The target was the Ras-associating domain of mouse Ral guanine nucleotide dissociation stimulator-like 2.

Target sequence: DCRIIRVQMELGEDGSVYKSILVTSQDKAPSVISRVLKKNNRDSAVASEFELVQLLPGDRELTIPHSANVFYAMDGASHDFLLRQRRR

Starting antibody Fv: VH: QVQLVQSGAEVKKPGASVKVSCKASGYTYKYDNINWMRQAPGQGLEWMGWIQLISGRATYADKFQGRVTFTLDTSISTAYMELSRLRSDDTAVYYCARTSDAYGQPFTGFDIWGQGTLVTVSS VL: DVVMTQSPLSLPVTLGQPASISCRSSQSLGDKDSVAELHWYLQKPGQSPQLLIYLISHRLSGVPDRFSGSGSGTDFTLKISRVEAEDVGVYYCMQNDELPFTFGQGTKLEIK

Modelled complex:
């Protein structure tokens, strides 16, 4: 099974756009982060410096742990995600 | 349920500026973008750029860089497009549109469009 | 800029017959890790454009299943299996894979 998610970098340069990413049942957050970084012409080796954030109703955010499976995180929830740099 | 309502038609002389408003009614998703397009009479659609709702940062198509400015007034849920130094070939219907709604479909296309604003530039 | 080229530009169709509209991009859209940001709009006479198909083949809610989209790489197609009077208007493909976002020239569908 595949699902489509929409991901945008939060602090991207001018021209950052949403990307529609294919996610399989084997995709955890680092693999998704790496693909989004590549699509935005960034070094995917720094994926550990980023976090994937699910955007939820009521302007709520849920940071997806790097150990979490992104495919299953969408159970009845938003398909919109934000990629942002971890603090520290 | 979300609607984009644009300001009314404008008639301008060459060299003037025009400011078109685009007011969102209903829920406005802060991570969305307001896109601006135009369509000259009998012609196709042309993307002018967008403004991000959360940051207020605008991106402009090169053709319009230096002549167009996008702004927001978040207190009244309204985006603005101002085009300066108008020429007769700027006569067009100007549209605002949303990229998408996080909680509805589609994810990425422009699924909600304003009704359009005719701007006529004539001497 | 990615140039989107539609053909035909004018499409007279007999009511009830199929119609097919081609859209070709000047560079490949999408790849193995992403879906091409290729969308189809219909502008009915006197109206704003309305989204029909997003991400190549996904129908927007409320769009009849006689509309279908397909394609990959540089070649994309919109099909209408049985044209109805309400389908009259101008069809545009659009890409938002690369800035600036660009539209095809439009295909005017008319009942002959």
């Amino acid at each position: 099974d595949c699902r489509i998610i929409r991901v945008q970098m939060e602090l991207g340069e001018d021209g950052s756009v949403y990307k529609s990413i294919l996610v399989t049942s084997q995709d955890k957050a680092p693999s998704v982060i790496s693909r989004v970084l590549k699509k935005n012409n960034r070094d995917s080796a720094v994926a550990s410096e980023f976090e994937l954030v699910q955007l939820l109703p009521g302007d709520r955010e849920l940071t997806i742990p790097h150990s979490a499976n992104v495919f299953y995180a969408m159970d009845g929830a938003s398909h919109d995600f934000l990629l942002r740099q971890r603090r520290r | 349920q979300v609607q984009l309502v644009q300001s009314g038609a404008e008639v301008k002389k060459p060299g003037a500026s025009v400011k078109v408003s685009c007011k969102a009614s209903g829920y406005t998703y802060k991570y969305d973008n307001i896109n601006w397009m135009r369509q000259a009479p009998g012609q196709g659609l042309e993307w002018m750029g967008w403004i991000q709702l959360i940051s207020g940062r605008a991106t402009y198509a090169d053709k319009f860089q230096g002549r167009v400015t996008f702004t927001l007034d978040t207190s009244i849920s309204t985006a603005y497009m101002e085009l300066s130094r108008l020429r007769s070939d700027d006569t067009a219907v100007y549209y605002c549109a949303r990229t998408s709604d996080a909680y509805g479909q589609p994810f990425t296309g422009f699924d909600i469009w304003g009704q359009g604003t005719l701007v006529t530039v004539s001497s | 800029d990615v140039v989107m080229t539609q053909s035909p530009l004018s499409l007279p169709v007999t009511l009830g017959q199929p119609a097919s509209i081609s859209c070709r991009s000047s560079q490949s859209l999408g790849d193995k890790d992403s879906v091409a940001e290729l969308h189809w709009y219909l502008q009915k006479p006197g109206q704003s454009p309305q989204l029909l198909i997003y991400l190549i083949s996904h129908r927007l809610s409320g769009v009849p299943d006689r509309f279908s989209g397909s394609g990959s790489g540089t070649d994309f197609t919109l099909k209408i299996s049985r044209v109805e009077a309400e389908d009259v208007g101008v069809y545009y493909c659009m890409q938002n894979d690369e800035l600036p976002f660009t539209f095809g020239q439009g295909t005017k569908l008319e009942i002959k």

All structures were computed rather than measured, so every effect on binding is a prediction.

The first candidate put serine in place of VH Tyr29 and asparagine in place of VL Glu37, numbering sequentially along each chain. According to the prediction, the pair made the binder worse at holding the target. In the starting design, which served as the baseline, VH Tyr29 rested on target Leu55, and VL Glu37 hydrogen-bonded to the backbone and side chain of target Ser20. The variant could not be placed reliably, so its contacts offered no explanation.

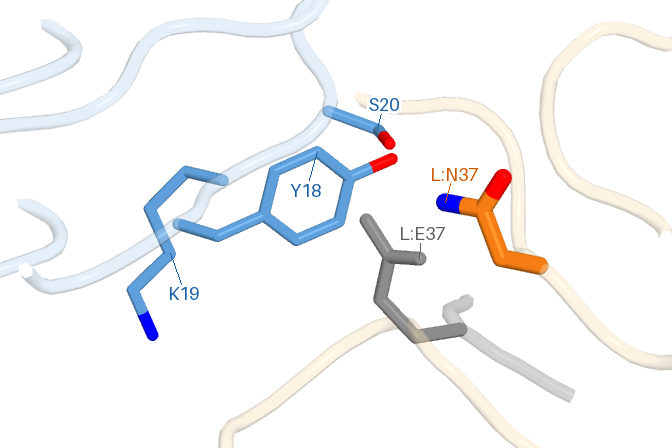
Asparagine (orange) in place of VL Glu37 (gray), with target Tyr18, Lys19 and Ser20 in blue. Only one of the repeated predictions is pictured each time, with dashes for its possible hydrogen bonds; the text follows the consensus of the predictions, so the two can differ.

With serine in place of VH Tyr29 and proline in place of VH Thr108, the modelled binder appeared to underperform the baseline. The threonine had lain against target Arg6. Proline restricts the backbone and might have disturbed CDR-H3, but the binding mode was again uncertain, and neither substitution could be singled out.

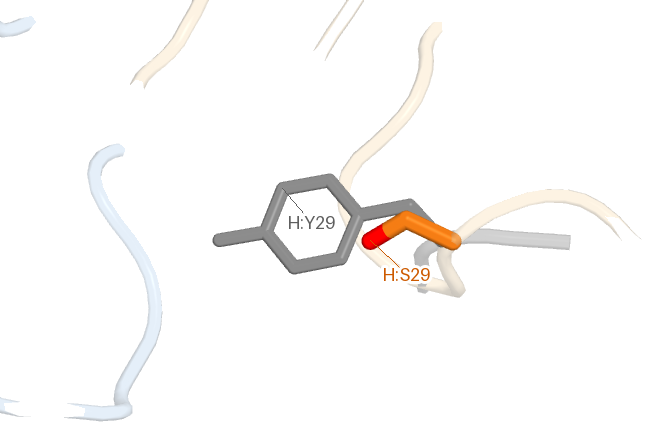
Serine in place of VH Tyr29, with the old binder laid onto the new pose.

The form with lysine in place of VH Tyr103 and leucine in place of VL Asn96 probably performed worse against the target than the baseline, as computed. The tyrosine had touched target Leu56, Pro57 and Ser78 and hydrogen-bonded to the Leu56 backbone, while the asparagine only grazed target Val17. A flexible, charged lysine may have suited the tyrosine's patch poorly, though no dependable structure emerged to confirm it.

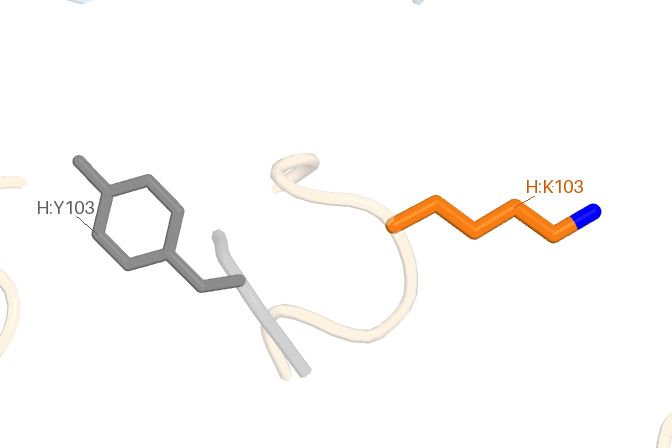
Lysine in place of VH Tyr103, with the old binder superimposed on the new pose.

Relative to the baseline, a candidate with arginine in place of VH Asn33 and methionine in place of VH Asp101 was predicted to bind better. The asparagine had only brushed target Tyr18, whereas the longer arginine hydrogen-bonded to the backbone of target Ser16. The aspartate had lacked a steady partner, whereas methionine laid its nonpolar side chain against target Leu55. Either contact could have helped, and both substitutions were carried forward.

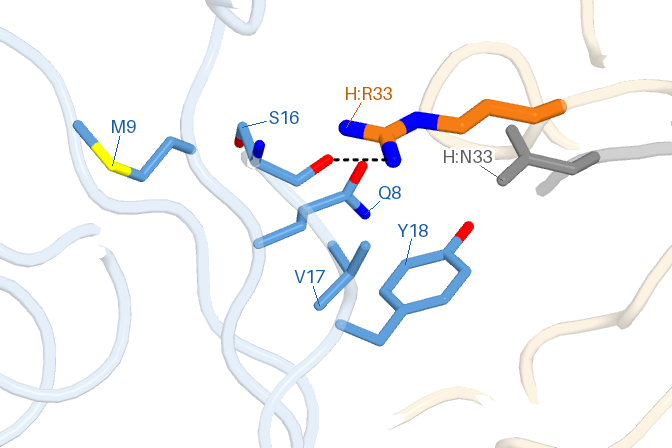
Arginine in place of VH Asn33, with target Gln8, Ser16, Val17 and Tyr18.

For the variant with aspartate in place of VH Thr99 and phenylalanine in place of VL Asp33, predicted binding persisted about unchanged. VH position 99 traded a hydrogen bond to target Arg6 for contact with target Tyr18, while VH Asp32 gained a salt bridge to that arginine, perhaps compensating. VL Phe33 kept both the main-chain hydrogen bond with target Leu22 and the contact with target Arg35. The baseline stood.

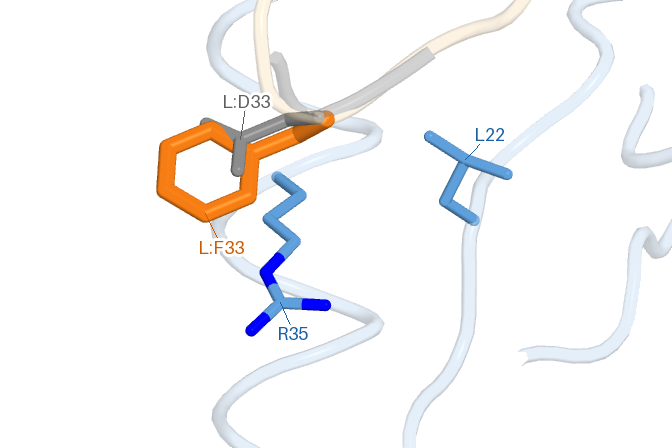
Phenylalanine in place of VL Asp33, beside target Leu22 and Arg35.

Next came histidine in place of VH Tyr27, leucine in place of VH Tyr103 and threonine in place of VH Gly104, which by the prediction made the binder better at holding the target. The side chains explained little: histidine lost a hydrogen bond to target Asp59, leucine retained only target Pro57 among the tyrosine's partners, and threonine scarcely reached target His79. Nearby, however, the backbone of VH Ala102 paired with that of target His79, and the VH Ser100 backbone bonded to target Arg6. A better-seated CDR-H3 was one plausible reason, and all three substitutions entered the baseline.

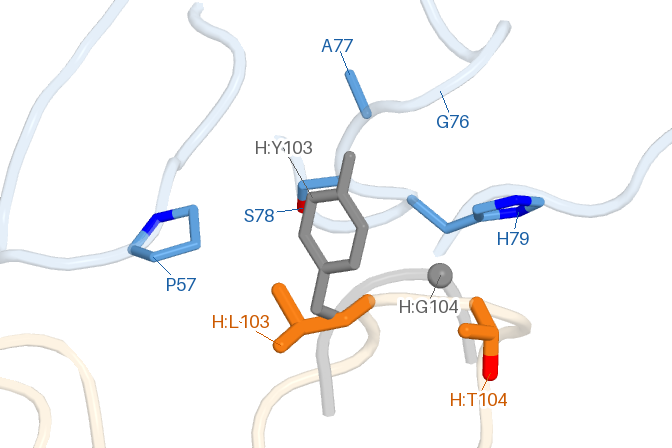
Leucine in place of VH Tyr103 and threonine in place of VH Gly104, with target Pro57 and Gly76 through His79.

With tyrosines in place of VH Ser100 and VH Leu103, the binder appeared in the model to match the baseline. VH Tyr100 kept the backbone bond to target Arg6. VH Tyr103 spread across target Leu55, Leu56, Pro57 and Ser78 and paired with the His79 backbone. Possibly offsetting this, VH Met101 left target Leu55 and VH Arg33 lost a bond to target Gln8. Neither substitution was kept.

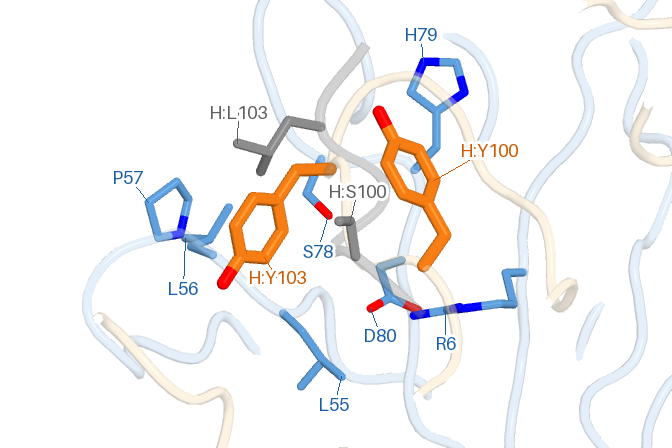
Tyrosines in place of VH Leu103 and Ser100, with target Arg6, Leu55 through Pro57 and Ser78 through Asp80.

Against the target, a form with leucine in place of VH Ser100, serine in place of VH Ala102 and leucine in place of VH Gln105 probably did worse than the baseline in the prediction. VH position 100 lost its backbone bond to target Arg6, and position 102 its bonds to target His79 and Asp80. VH Leu105 found no lasting partner. The pattern suggested that CDR-H3 had loosened its main-chain grip.

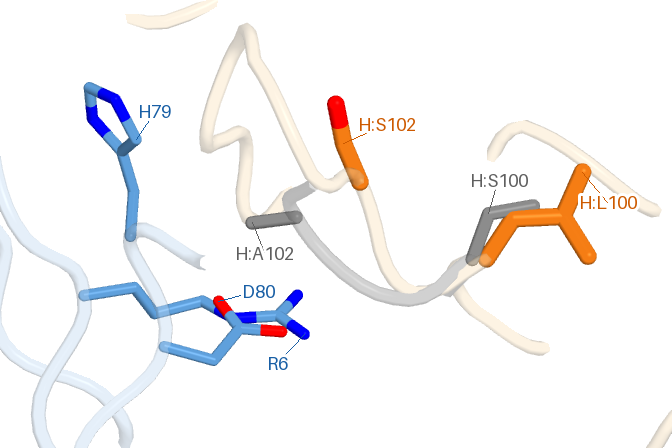
Serine in place of VH Ala102 and leucine in place of VH Ser100, with target Arg6, His79 and Asp80.

Relative to the baseline, valine in place of VH Pro106 with histidine in place of VL Asp33 was expected to bind about the same. Valine kept the proline's contacts with target Ile4 and His79 and added Ile5 and Arg6, but VH Ser100 lost its backbone bond to that arginine. VL His33 preserved the contacts with target Leu22 and Arg35, as phenylalanine had, suggesting that the backbone mattered most there. The baseline was retained.

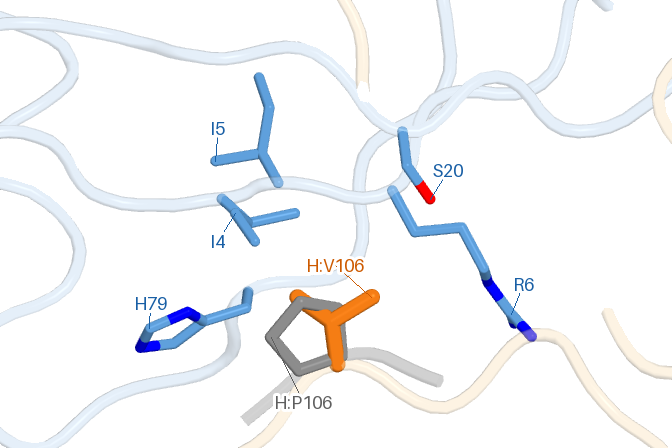
Valine in place of VH Pro106, among target Ile4, Ile5, Arg6, Ser20 and His79.

For the candidate with asparagine in place of VH Trp50 and methionine in place of VL Leu55, computed binding deteriorated. The broad indole had covered target Ser16 and Val17, whereas asparagine hardly reached Ser16. Methionine held target Ile4 but gave up Ser20, and VH Arg33 lost its bonds to target Gln8 and the Ser16 backbone. Poorer coverage of this stretch was a likely cause, with either substitution potentially responsible.

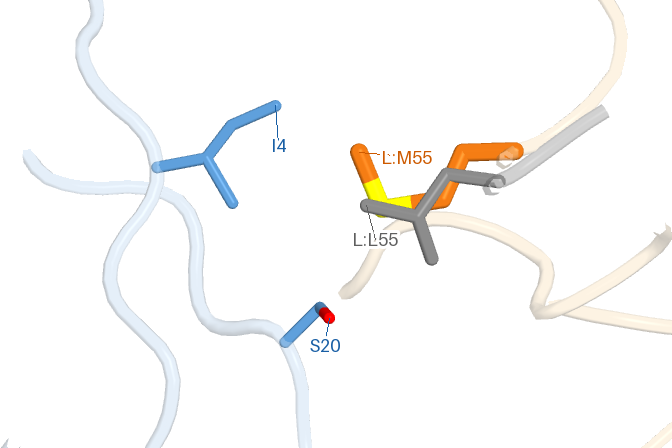
Methionine in place of VL Leu55, beside target Ile4 and Ser20.

According to the prediction, lysine in place of VH Tyr29, tryptophan in place of VL His58 and tyrosine in place of VL Phe101 probably weakened the binder's hold compared with the baseline. Lysine abandoned target Leu55 and merely skimmed Gly58 and Asp59. VL position 58 remained at the fringe of target Ile4, and VL position 101 stayed on target Val17. The clearest local change was thus at VH position 29, although it was not isolated.

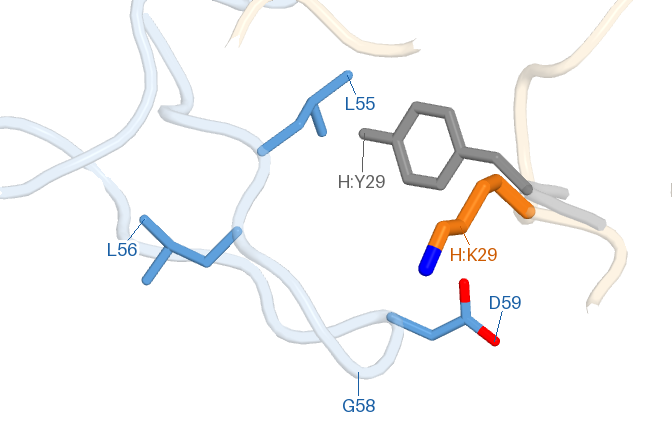
Lysine in place of VH Tyr29, with target Leu55, Leu56, Gly58 and Asp59.

With tyrosine in place of VH Leu103, serine in place of VH Thr104 and leucine in place of VH Gln105, the binder was predicted to underperform the baseline. The tyrosine again covered target Leu55 through Pro57, and its backbone bonded to target Ser78, His79 and Asp80. Its two altered neighbours made little or no contact. Meanwhile VH Ser100 released target Arg6 and VH Met101 left target Leu55 and Leu56, losses that may have outweighed the tyrosine's gains.

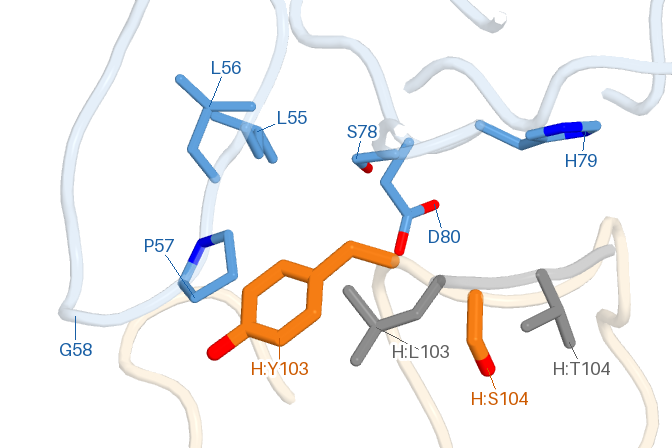
Tyrosine in place of VH Leu103 and serine in place of VH Thr104, with target Leu55 through Gly58 and Ser78 through Asp80.

The form with phenylalanine in place of VH Tyr29 and asparagine in place of VH Thr104 performed worse against the modelled target than the baseline. Despite keeping the ring, phenylalanine slipped off target Leu55 and only grazed Asp59. Asparagine was as marginal at target His79 as threonine had been. The cost may have lain partly elsewhere, since the bonds from VH Arg33 to target Gln8 and from VH Ser100 to target Arg6 disappeared.

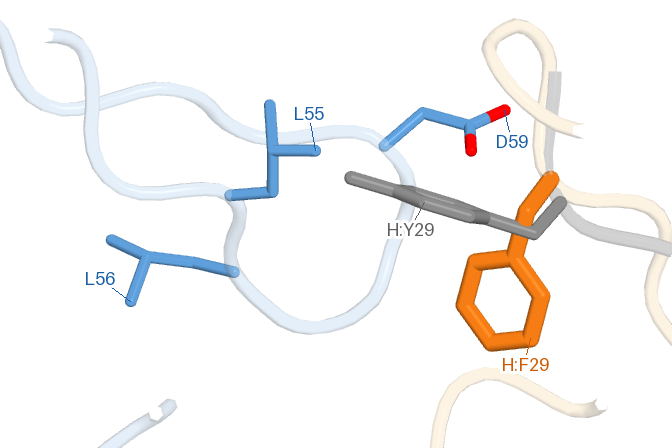
Phenylalanine in place of VH Tyr29, with target Leu55, Leu56 and Asp59.

Relative to the baseline, serine in place of VH Tyr29 together with tyrosine in place of VH Leu103 was computed to bind better. Direct contacts did not explain this, since the two positions gave up target Leu55 and Pro57, respectively, for only glancing contacts. CDR-H3 did shift, with VH Met101 moving from target Leu55 to Asp80 and VH Ala102 settling on target Leu55 and Leu56. Both substitutions had appeared in rejected candidates, so their value seemed to depend on context. This became the baseline.

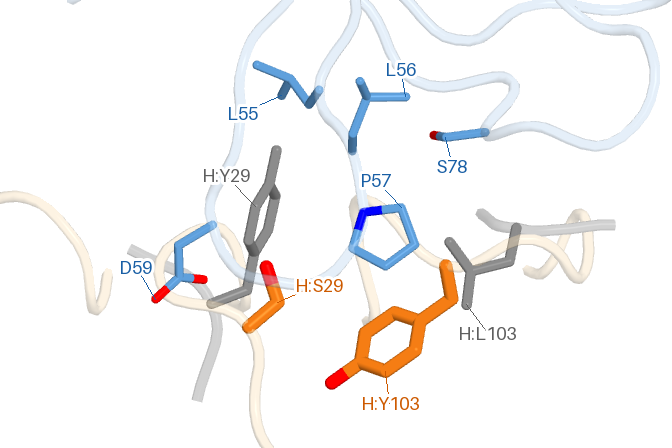
Tyrosine in place of VH Leu103 and serine in place of VH Tyr29, with target Leu55 through Pro57, Asp59 and Ser78.

For the variant with lysine in place of VH Arg57 and aspartate in place of VH Ala102, predicted binding deteriorated. Lysine formed a salt bridge with target Glu13, where arginine had only brushed target Leu11 and Gly12. Aspartate, however, lost the alanine's contacts with target Leu55 and Leu56 and its backbone bond to target Asp80. A carboxylate was plausibly unwelcome between leucines and another acid.

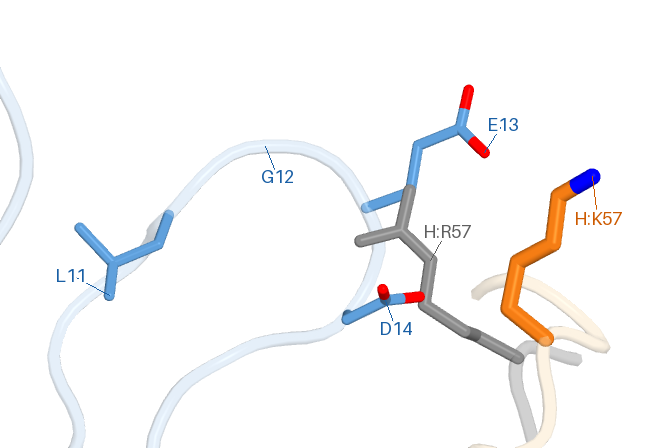
Lysine in place of VH Arg57, with target Leu11 through Asp14.

By the prediction, serine in place of VH Thr104 and isoleucine in place of VH Phe107 probably left the binder worse than the baseline at holding the target. Serine, lacking threonine's methyl group, made only faint contact with target Ala77, where the threonine had rested. Isoleucine preserved the backbone bond to target Arg6, but VH Ala102 came away from target Leu55 and Leu56, hinting at a looser loop.

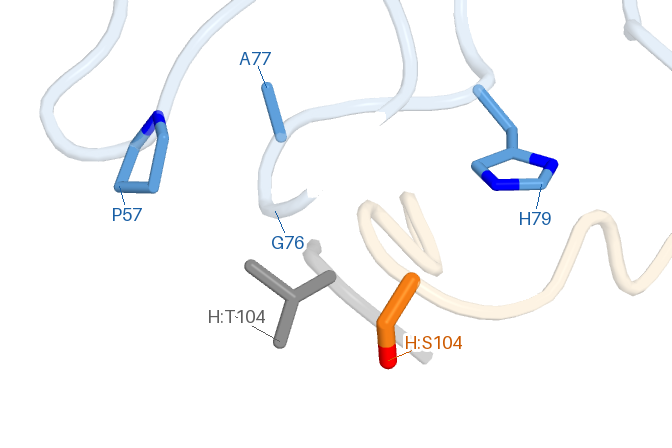
Serine in place of VH Thr104, with target Pro57, Gly76, Ala77 and His79.

With tyrosine in place of VH His27, asparagine in place of VH Ser55 and asparagine in place of VL Glu37, the binder was predicted to outbind the baseline by a wide margin. Both VH positions had lacked steady partners. Now the restored tyrosine hydrogen-bonded to the backbone and side chain of target Asp59, and VH Asn55 joined VH Gln52 in new bonds to the target Glu13 backbone. VL Asn37 kept a bond to target Ser20 and added one to the Tyr18 backbone. These dispersed hydrogen bonds offered a plausible explanation, though no substitution could take sole credit, and all three were kept.

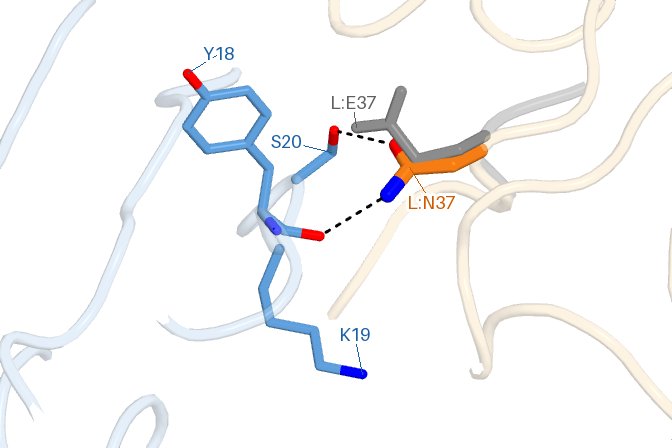
Asparagine in place of VL Glu37, beside target Tyr18, Lys19 and Ser20.

That candidate was the best overall, with a confidently modelled interface and far better predicted binding than the start.

Final design: VH: QVQLVQSGAEVKKPGASVKVSCKASGYTSKYDRINWMRQAPGQGLEWMGWIQLINGRATYADKFQGRVTFTLDTSISTAYMELSRLRSDDTAVYYCARTSMAYTQPFTGFDIWGQGTLVTVSS VL: DVVMTQSPLSLPVTLGQPASISCRSSQSLGDKDSVANLHWYLQKPGQSPQLLIYLISHRLSGVPDRFSGSGSGTDFTLKISRVEAEDVGVYYCMQNDELPFTFGQGTKLEIK

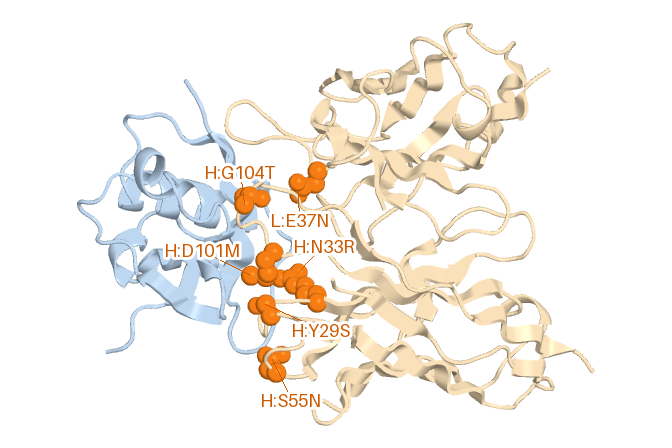
The whole final complex, with the target pale blue, the binder pale orange and side chains that differ from the start as orange spheres.

Taken together, the predictions favored a CDR-H3 whose main chain lay close to the target, with VH Ser100 and Phe107 bonding to target Arg6, and VH Ala102 to target His79 and Asp80. The preferred side chains were a nonpolar methionine at VH 101 against target Leu55, a small alanine at VH 102, and tyrosine or, depending on context, leucine at VH 103 against target Pro57.

Around that loop, they favored polar side chains able to reach hydrogen-bond partners: VH Tyr27 and Ser29 for target Asp59, VH Arg33 for target Gln8 and Ser16, VH Gln52 and Asn55 for the target Glu13 backbone, and VL Asn37 for target Tyr18 and Ser20. Complementary charges paired VH Arg57 with target Glu13 and Asp14, and VL Asp31 with target Lys39. The bulky hydrophobic VH Trp50, VL Leu99 and VL Phe101 covered target Val17, while VL Val35 and the more permissive VL position 33 paired with the backbone of target Ser20 and Leu22.

The predictions disfavored combinations that put charge or polarity at VH 102, lysine at VH 29 or 103, serine or asparagine at VH 104, leucine at VH 105, or a small residue at VH 50, although none of these was tested alone. Extra contact at one position brought no predicted gain when the backbone bond from VH Ser100 to target Arg6 was lost along the way.